# Fitting a nanobody to a bacterial effector binding domain

A helix-borne tryptophan marks this site, with a methionine one turn away and proline-containing loops nearby. The target is the effector binding domain of a bacterial transcription activator from Microbacteriaceae.

Target sequence: MRQISYRRVEPVTVYAARIDAPGPGPDNVGPAIATVMPAFNEALIDAGRPLLEPGIFWYEPHDDSPELTVHVSFRAEDPPVPGDGYEVVTLPAVDTMAVLVHAGDMTGIGDSWGRLMEGVAADGYRIVGPCREVYLEAGDPEPGPDWVTELQAPVERG

Starting nanobody: QVQLVESGGGLVRPGGSLRLSCAASGSTSNIKIMGWYRQAPGKQRELVARIIDNGRTNYADSVKGRFTISRDNAKNAVYLQMNSLKPEDTAVYYCNAAPRWNPGLEYWGQGTQVTVSS

The predicted pose of the binder on its target:
Amino acid sequence: MRQISYRRVEPVTVYAARIDAPGPGPDNVGPAIATVMPAFNEALIDAGRPLLEPGIFWYEPHDDSPELTVHVSFRAEDPPVPGDGYEVVTLPAVDTMAVLVHAGDMTGIGDSWGRLMEGVAADGYRIVGPCREVYLEAGDPEPGPDWVTELQAPVERG
Amino acid sequence: QVQLVESGGGLVRPGGSLRLSCAASGSTSNIKIMGWYRQAPGKQRELVARIIDNGRTNYADSVKGRFTISRDNAKNAVYLQMNSLKPEDTAVYYCNAAPRWNPGLEYWGQGTQVTVSS
Repeated sequence: MRQISYRRVEPVTVYAARIDAPGPGPDNVGPAIATVMPAFNEALIDAGRPLLEPGIFWYEPHDDSPELTVHVSFRAEDPPVPGDGYEVVTLPAVDTMAVLVHAGDMTGIGDSWGRLMEGVAADGYRIVGPCREVYLEAGDPEPGPDWVTELQAPVERG
Repeated sequence: QVQLVESGGGLVRPGGSLRLSCAASGSTSNIKIMGWYRQAPGKQRELVARIIDNGRTNYADSVKGRFTISRDNAKNAVYLQMNSLKPEDTAVYYCNAAPRWNPGLEYWGQGTQVTVSS
């Protein structure tokens, strides 16, 4: 049973940090997140910024190499407050975002991404920009069965 | 789903050559990166070579000048030409692929054994 929905996503302003990973996959991306996330969390706390939901991760491929930029973020206050150790970034609106909900911990999230990618293609769409992981209900600090993550892919017909 | 199937492994003497092939099937239209990793007994899996959809390549230092990766985008296939093989090249070789817009997601083949021995 495939649970893909399509909707417009409005712009969102986040506090963010980034790090380059040498290539794809969890063996490269996992250590990159483990490096950037603690320093980012500490920078927000030291600046007096609340850690507001949702957390949003997104990935940007490098056109001419296997490298990618891994972005981690939390929703920013309105108005955002600049500070050291993080950036203020506005993620753009997306006219048609393909969305699949992954319930539970991060186990199987790759399979959920695979289902989204396959379903988008079967529905006659192509992915046209960076995908997002949006952590709607994170519960405890560790991933668990109560976590809810939206997997988001910007799409166009064709 | 993308399925990757390797072929071309085997037993070869030092100094010999082998050509590995990997074919991708399924939802293959968005594959940016294809490549080869290897894992020798008791060691961690390591990158051998990668090629992106525009033809640019990346090699491990230990194989530069001896191995050549190539790709047929129309067939969704990747190849590894292995020349001047050494006993330290003995490993299971795995095909790997990753999509353009979610490169945190990757696909793996089941592996093919390469043995370089007198």

All structures here are computer models, and all binding effects are predicted from them, not measured. Numbering is sequential along each chain and follows no antibody scheme. Each variant carries substitutions in the nanobody and is compared with the parent, the best design so far.

## 1. Positions 50, 52 and 104

Q: What does Arg50Tyr/Ile52Asn/Gly104Ala, in CDR2 and CDR3, do to the starting nanobody?

A: The variant is predicted to bind much more weakly. In the parent, Arg50 hydrogen-bonds to the backbone of target Pro22, and Ile52 lies along the target's Asp64–Pro66 loop. Disturbing these contacts may be costly, but the variant cannot be placed reliably enough to tell.

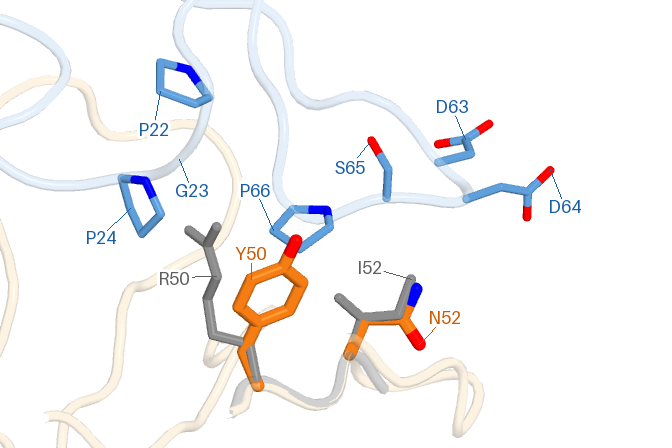
Arg50Tyr/Ile52Asn overlaid on the parent's pose, with old side chains gray, new ones orange, and target Pro22–Pro24 and Asp63–Pro66 blue. These views use one predicted model apiece and draw its polar contacts as dashes; the description keeps to bonds found in a majority of the models.

## 2. Positions 52, 104 and 105

Q: How does Ile52Thr/Gly104Phe/Leu105Ala fare?

A: The predicted effect is negative. The parent's Leu105 covers target Gly110, Trp113 and Met117, a nonpolar patch that alanine is probably too short to fill. Without a dependable model of the complex, the other substitutions remain equally suspect.

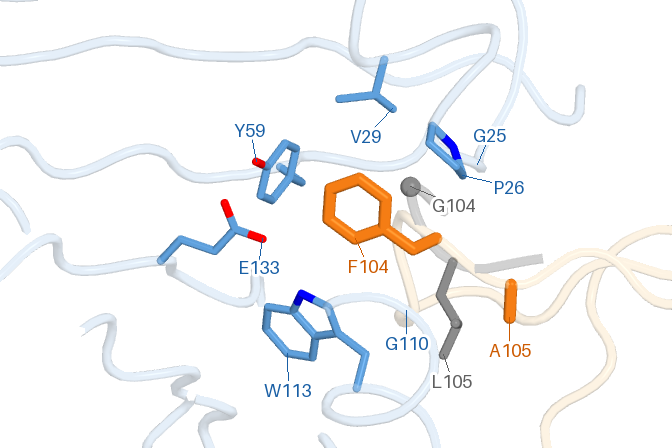
Gly104Phe/Leu105Ala near target Val29, Tyr59 and Trp113.

## 3. Positions 29 and 58

Q: What follows from Ser29Phe/Asn58Asp, in CDR1 and CDR2?

A: This variant is predicted to bind more tightly and becomes the parent. Binder Ser29 has no consistent partner, whereas Phe29 rests against target Met117, a favorable pairing of aromatic ring and sulfur-containing side chain. Binder position 58 only grazes target Pro66 before and after. Phenylalanine is thus the likelier contributor, although it is not tested alone.

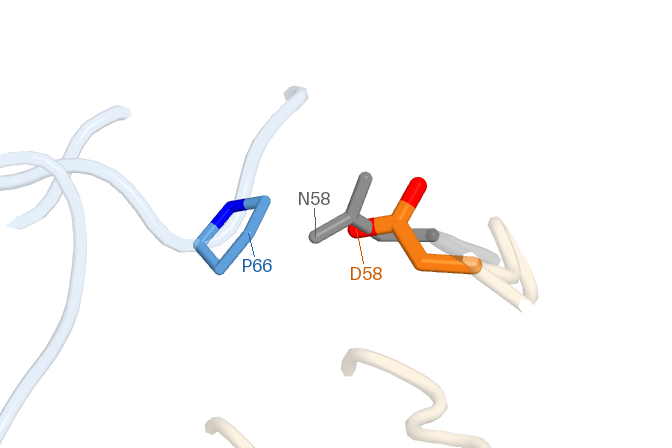
Asn58Asp beside target Pro66.

## 4. Positions 98 and 104

Q: How does CDR3 respond to Ala98Pro/Gly104Pro?

A: The predicted effect is strongly negative. The parent's Ala98 touches target Pro24, and its Gly104 shares a backbone hydrogen bond with target Gly25. Proline lacks an amide hydrogen and restricts the backbone, so either substitution could distort the loop. No trustworthy arrangement emerges to confirm this.

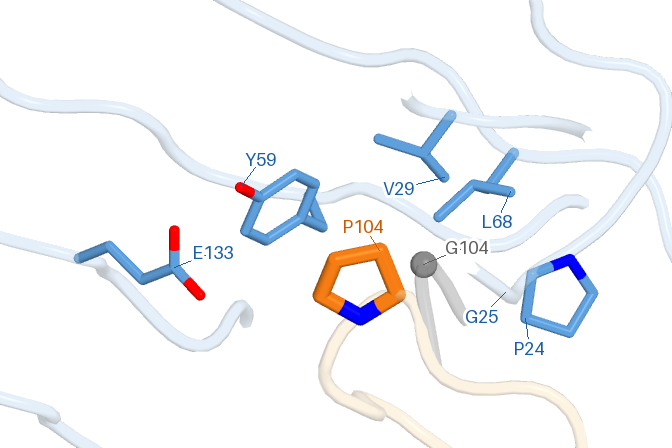
Gly104Pro near target Pro24, Gly25 and Tyr59.

## 5. Positions 50 and 52

Q: What happens with Arg50His/Ile52Ala?

A: Predicted binding is much weaker, again without a settled geometry. This time CDR2 substitutions alone suffice for the loss. Histidine may fall short of the target's Pro22 backbone, while alanine offers less surface to the target loop around Pro66.

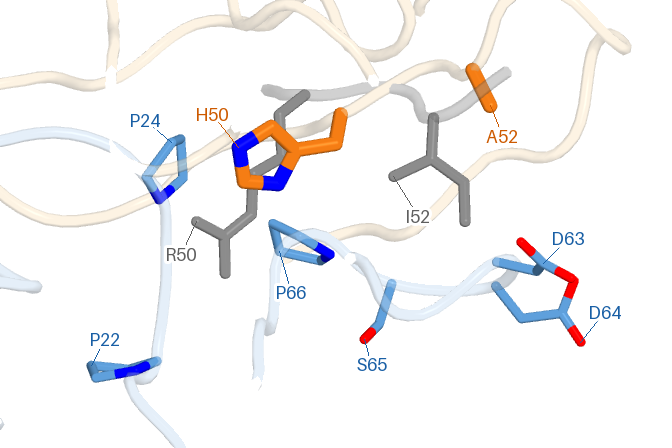
Arg50His/Ile52Ala with target Pro22, Pro24 and Asp63–Pro66.

## 6. Positions 33 and 104

Q: How does Ile33Val/Gly104Ile compare with the parent?

A: The predicted effect is positive, and both substitutions carry forward. Binder Val33 preserves the contacts with target Pro24 and Pro66. Binder position 104 trades its backbone bond to target Gly25 for contact with target Tyr59. Burying a branched hydrocarbon against that ring plausibly repays the lost bond, though valine may also contribute.

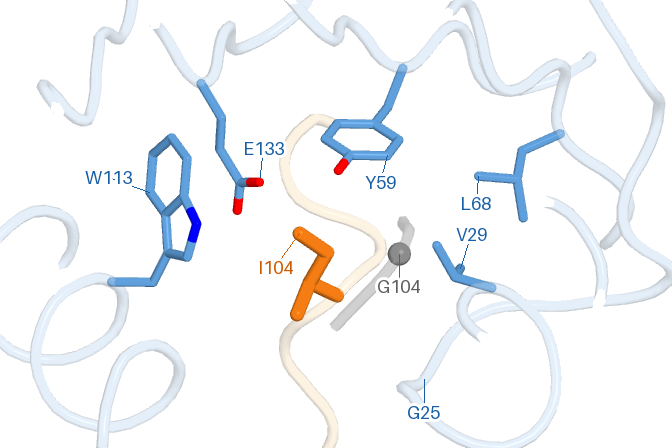
Gly104Ile among target Val29, Tyr59 and Trp113.

## 7. Positions 32, 52 and 105

Q: What is the effect of Lys32Asn/Ile52Ser/Leu105Arg?

A: The variant is predicted to bind far more weakly. Binder Asn32 keeps lysine's hydrogen bond to the target's His62 backbone but loses target Pro61 and Ser65, and binder Ser52 touches only target Asp64. Binder Arg105 exchanges contact with target Gly110 and Trp113 for a salt bridge to Asp111, which apparently cannot offset the combined losses.

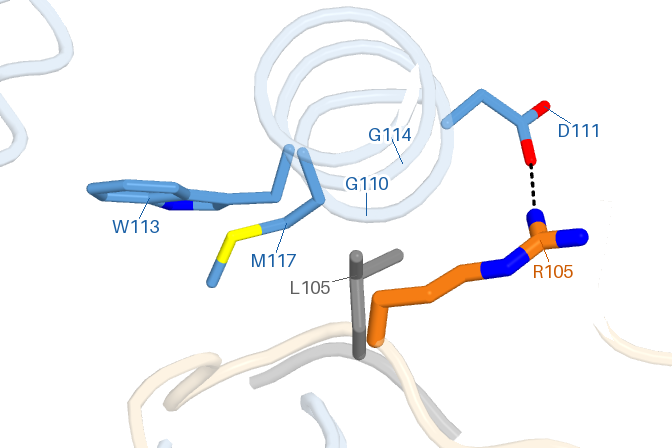
Leu105Arg with target Asp111, Trp113 and Met117.

## 8. Positions 52 and 101

Q: Where does Ile52Lys/Trp101Leu lead?

A: It has a large negative predicted effect. The parent's Trp101 spreads across target Pro61 and Ile127–Pro130, a span leucine probably cannot cover. The variant has no reliable placement, however, and the charge added in CDR2 could also matter.

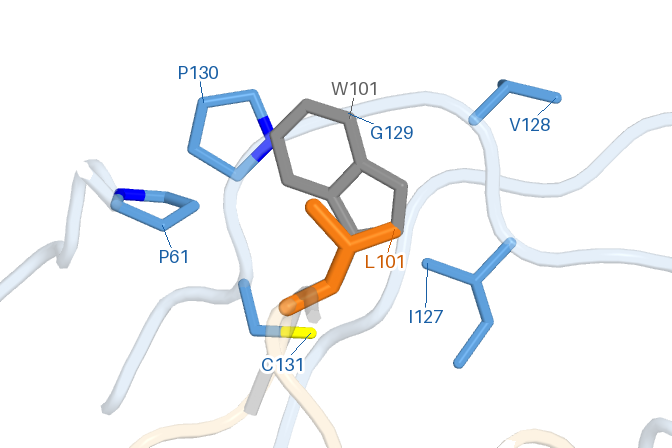
Trp101Leu beside target Pro61 and Ile127–Cys131.

## 9. Positions 32 and 105

Q: What does Lys32Thr/Leu105Ile do?

A: Much weaker binding is predicted. Binder Lys32 reaches target Pro61 and the backbone of His62 and Ser65, while the shorter Thr32 makes no lasting contact. Binder Ile105 still meets the helix, at target Trp113 and Met117, so losing lysine is the more plausible cause.

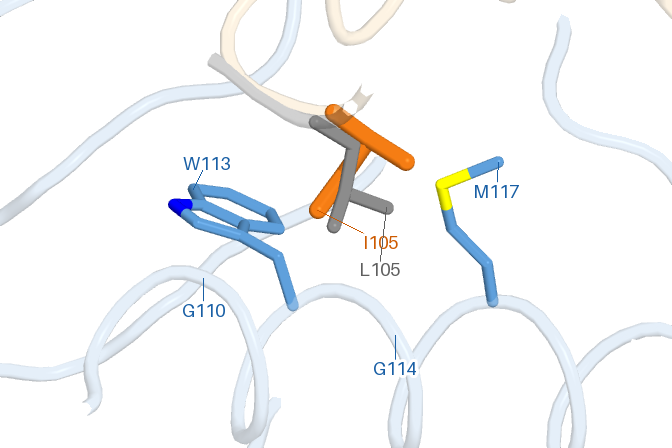
Leu105Ile with target Gly110, Trp113 and Met117.

## 10. Positions 32 and 103

Q: How does Lys32Arg/Pro103Trp perform?

A: It is predicted to bind more weakly. Binder Arg32 hydrogen-bonds to the target backbone at His62, Asp63 and Ser65 but leaves Pro61. Binder Trp103 gains target Val29 and a hydrogen bond to Glu133, giving up proline's contacts with Pro24 and Leu68. The new polar bonds may be worth less than the original nonpolar fit.

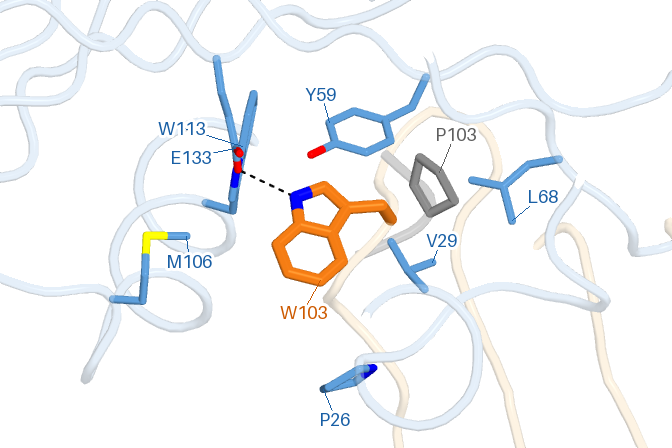
Pro103Trp among target Val29, Tyr59, Leu68 and Glu133.

## 11. Positions 52, 56 and 105

Q: What comes of Ile52Ser/Arg56Gly/Leu105Ile?

A: Tighter binding is predicted, making this the new parent. Binder Ser52 retains target Ser65 and Pro66, while Gly56 gives up arginine's bond to the target's Asp64 backbone. Binder Lys32 and Asn54 gain bonds to the backbone of target Asp63, perhaps because smaller neighbors let the loops settle together. Binder Ile105 contacts target Trp113 and Met117, where leucine meets Gly110 and Trp113.

Ile52Ser and Leu105Ile also occur in variants 7 and 9, respectively, which strengthens the suspicion that those suffer from losing Lys32.

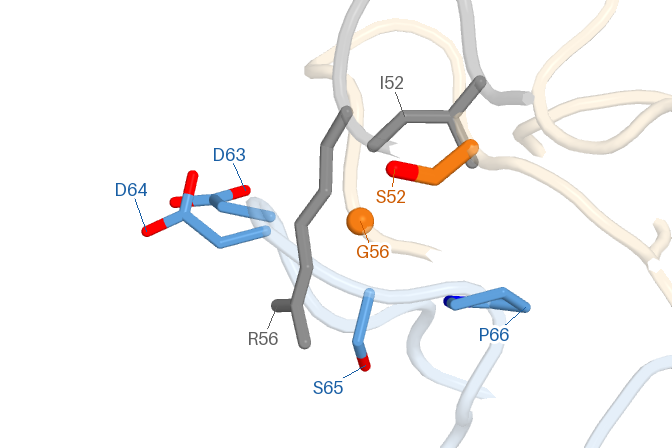
Ile52Ser/Arg56Gly along target Asp63–Pro66.

## 12. Positions 53 and 105

Q: What is the result of Asp53Arg/Ile105Arg?

A: The predicted effect is strongly negative. Binder Asp53 only brushes target Asp63, and Arg53 finds no stable partner. Binder Arg105 forms a salt bridge with target Asp111 but leaves Trp113. Binder Trp101 also loses its backbone bond to target Cys131, suggesting that CDR3 shifts.

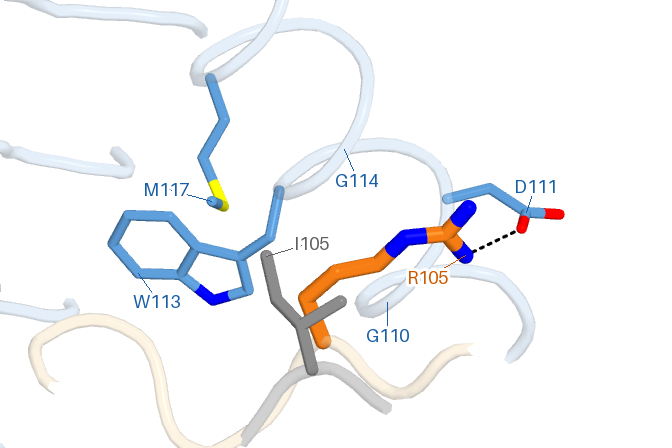
Ile105Arg near target Asp111, Trp113 and Met117.

## 13. Positions 53, 102 and 105

Q: And what of Asp53Arg/Asn102Ala/Ile105Arg?

A: This variant is predicted to bind more weakly than the parent. The arginines behave much as before, and the bond to target Cys131 is again missing. Binder Ala102 touches target Trp113 and Met117, where asparagine touches Trp113 and Cys131. The loss is milder than in variant 12, so alanine seems helpful in this setting.

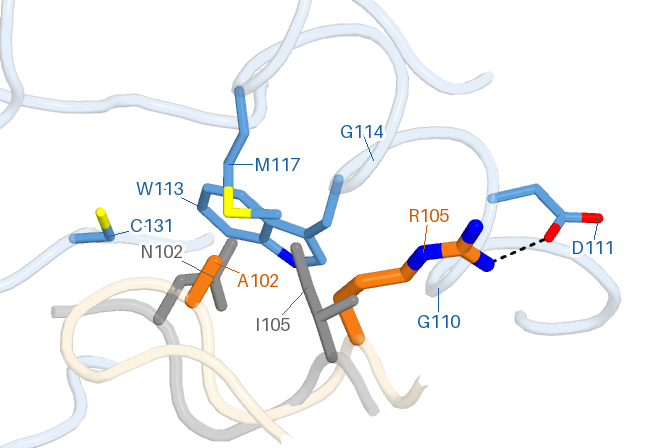
Asn102Ala/Ile105Arg with target Asp111, Trp113, Met117 and Cys131.

## 14. Positions 50, 103 and 105

Q: How does Arg50Lys/Pro103Leu/Ile105Trp turn out?

A: Its predicted effect is negative. Binder Lys50 keeps arginine's contacts, and Trp105 covers more of the target helix. Binder Leu103 gains target Pro24, Glu60 and Pro61 but loses Tyr59. The contacts do not readily explain the result, though losing proline's rigidity might.

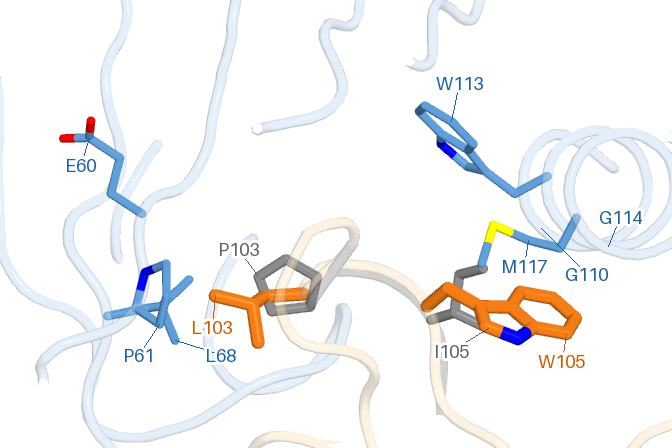
Pro103Leu/Ile105Trp near target Pro61, Leu68, Trp113 and Met117.

## 15. Positions 99, 102 and 103

Q: What happens when CDR3 carries Pro99Phe/Asn102Glu/Pro103Tyr?

A: The nanobody is predicted to bind much more weakly. Its Glu102 sits close to target Glu133, where like charges probably repel. Binder Phe99 adds contact with target Ile127, while binder Tyr103 loses target Tyr59. Replacing both prolines may also loosen the loop.

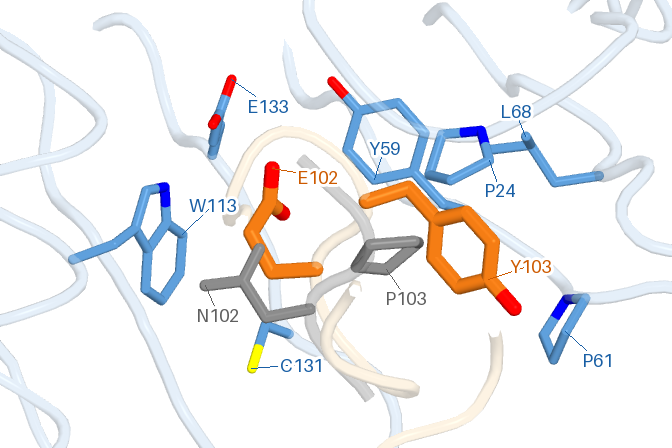
Asn102Glu/Pro103Tyr among target Tyr59, Trp113, Cys131 and Glu133.

## 16. Positions 53 and 102

Q: How does Asp53Arg/Asn102Ala fare?

A: The predicted effect is large and negative. Binder Arg53 again lacks a partner, and Ala102 merely skims target Trp113 and Cys131, against which asparagine rests. Variants 12, 13 and 16 all carry Asp53Arg and all move a hydrogen bond of binder Lys32 from target Asp63 to Ser65. That implicates Asp53Arg without isolating it. Since the triple substitution fares better than either pair, the effects appear to depend on one another.

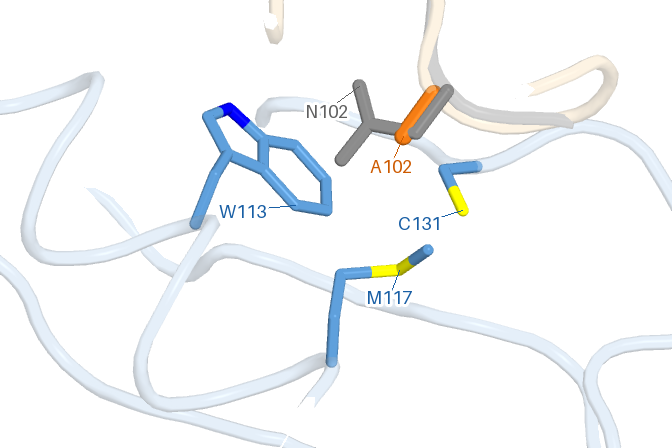
Asn102Ala beside target Trp113, Met117 and Cys131.

## What the target wants

Variant 11 is the best overall and is predicted to bind much more tightly than the starting nanobody. It carries Ser29Phe/Ile33Val/Ile52Ser/Arg56Gly/Asn58Asp/Gly104Ile/Leu105Ile.

Final sequence: QVQLVESGGGLVRPGGSLRLSCAASGSTFNIKVMGWYRQAPGKQRELVARISDNGGTDYADSVKGRFTISRDNAKNAVYLQMNSLKPEDTAVYYCNAAPRWNPIIEYWGQGTQVTVSS

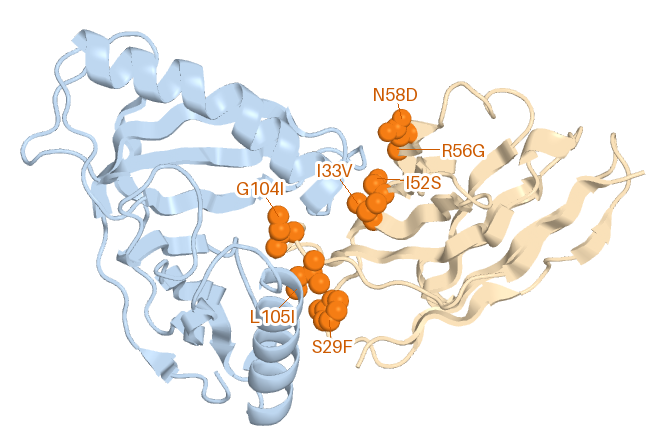
The whole final complex, with the target pale blue, the binder pale orange and side chains that differ from the start as orange spheres.

The predictions favor a largely nonpolar CDR3 held by backbone hydrogen bonds. Binder Trp101 covers target Ile127–Pro130 and bonds to Cys131, while binder Pro103 meets target Tyr59 and Leu68 and bonds to Gly25. Branched hydrophobic side chains at binder positions 104 and 105, with an aromatic ring at 29, suit the target's Tyr59, Trp113 and Met117.

At the target's loops, the models favor long, positive hydrogen-bond donors, binder Lys32 and Arg50, reaching the backbone. Small side chains suffice at binder positions 52 and 56.

Because substitutions always come in groups, the cautions are inferences. The predictions argue against shortening Lys32, replacing Trp101 or Pro103, adding prolines at 98 and 104, placing arginine at 53 or 105, or putting an acid at binder position 102 beside target Glu133.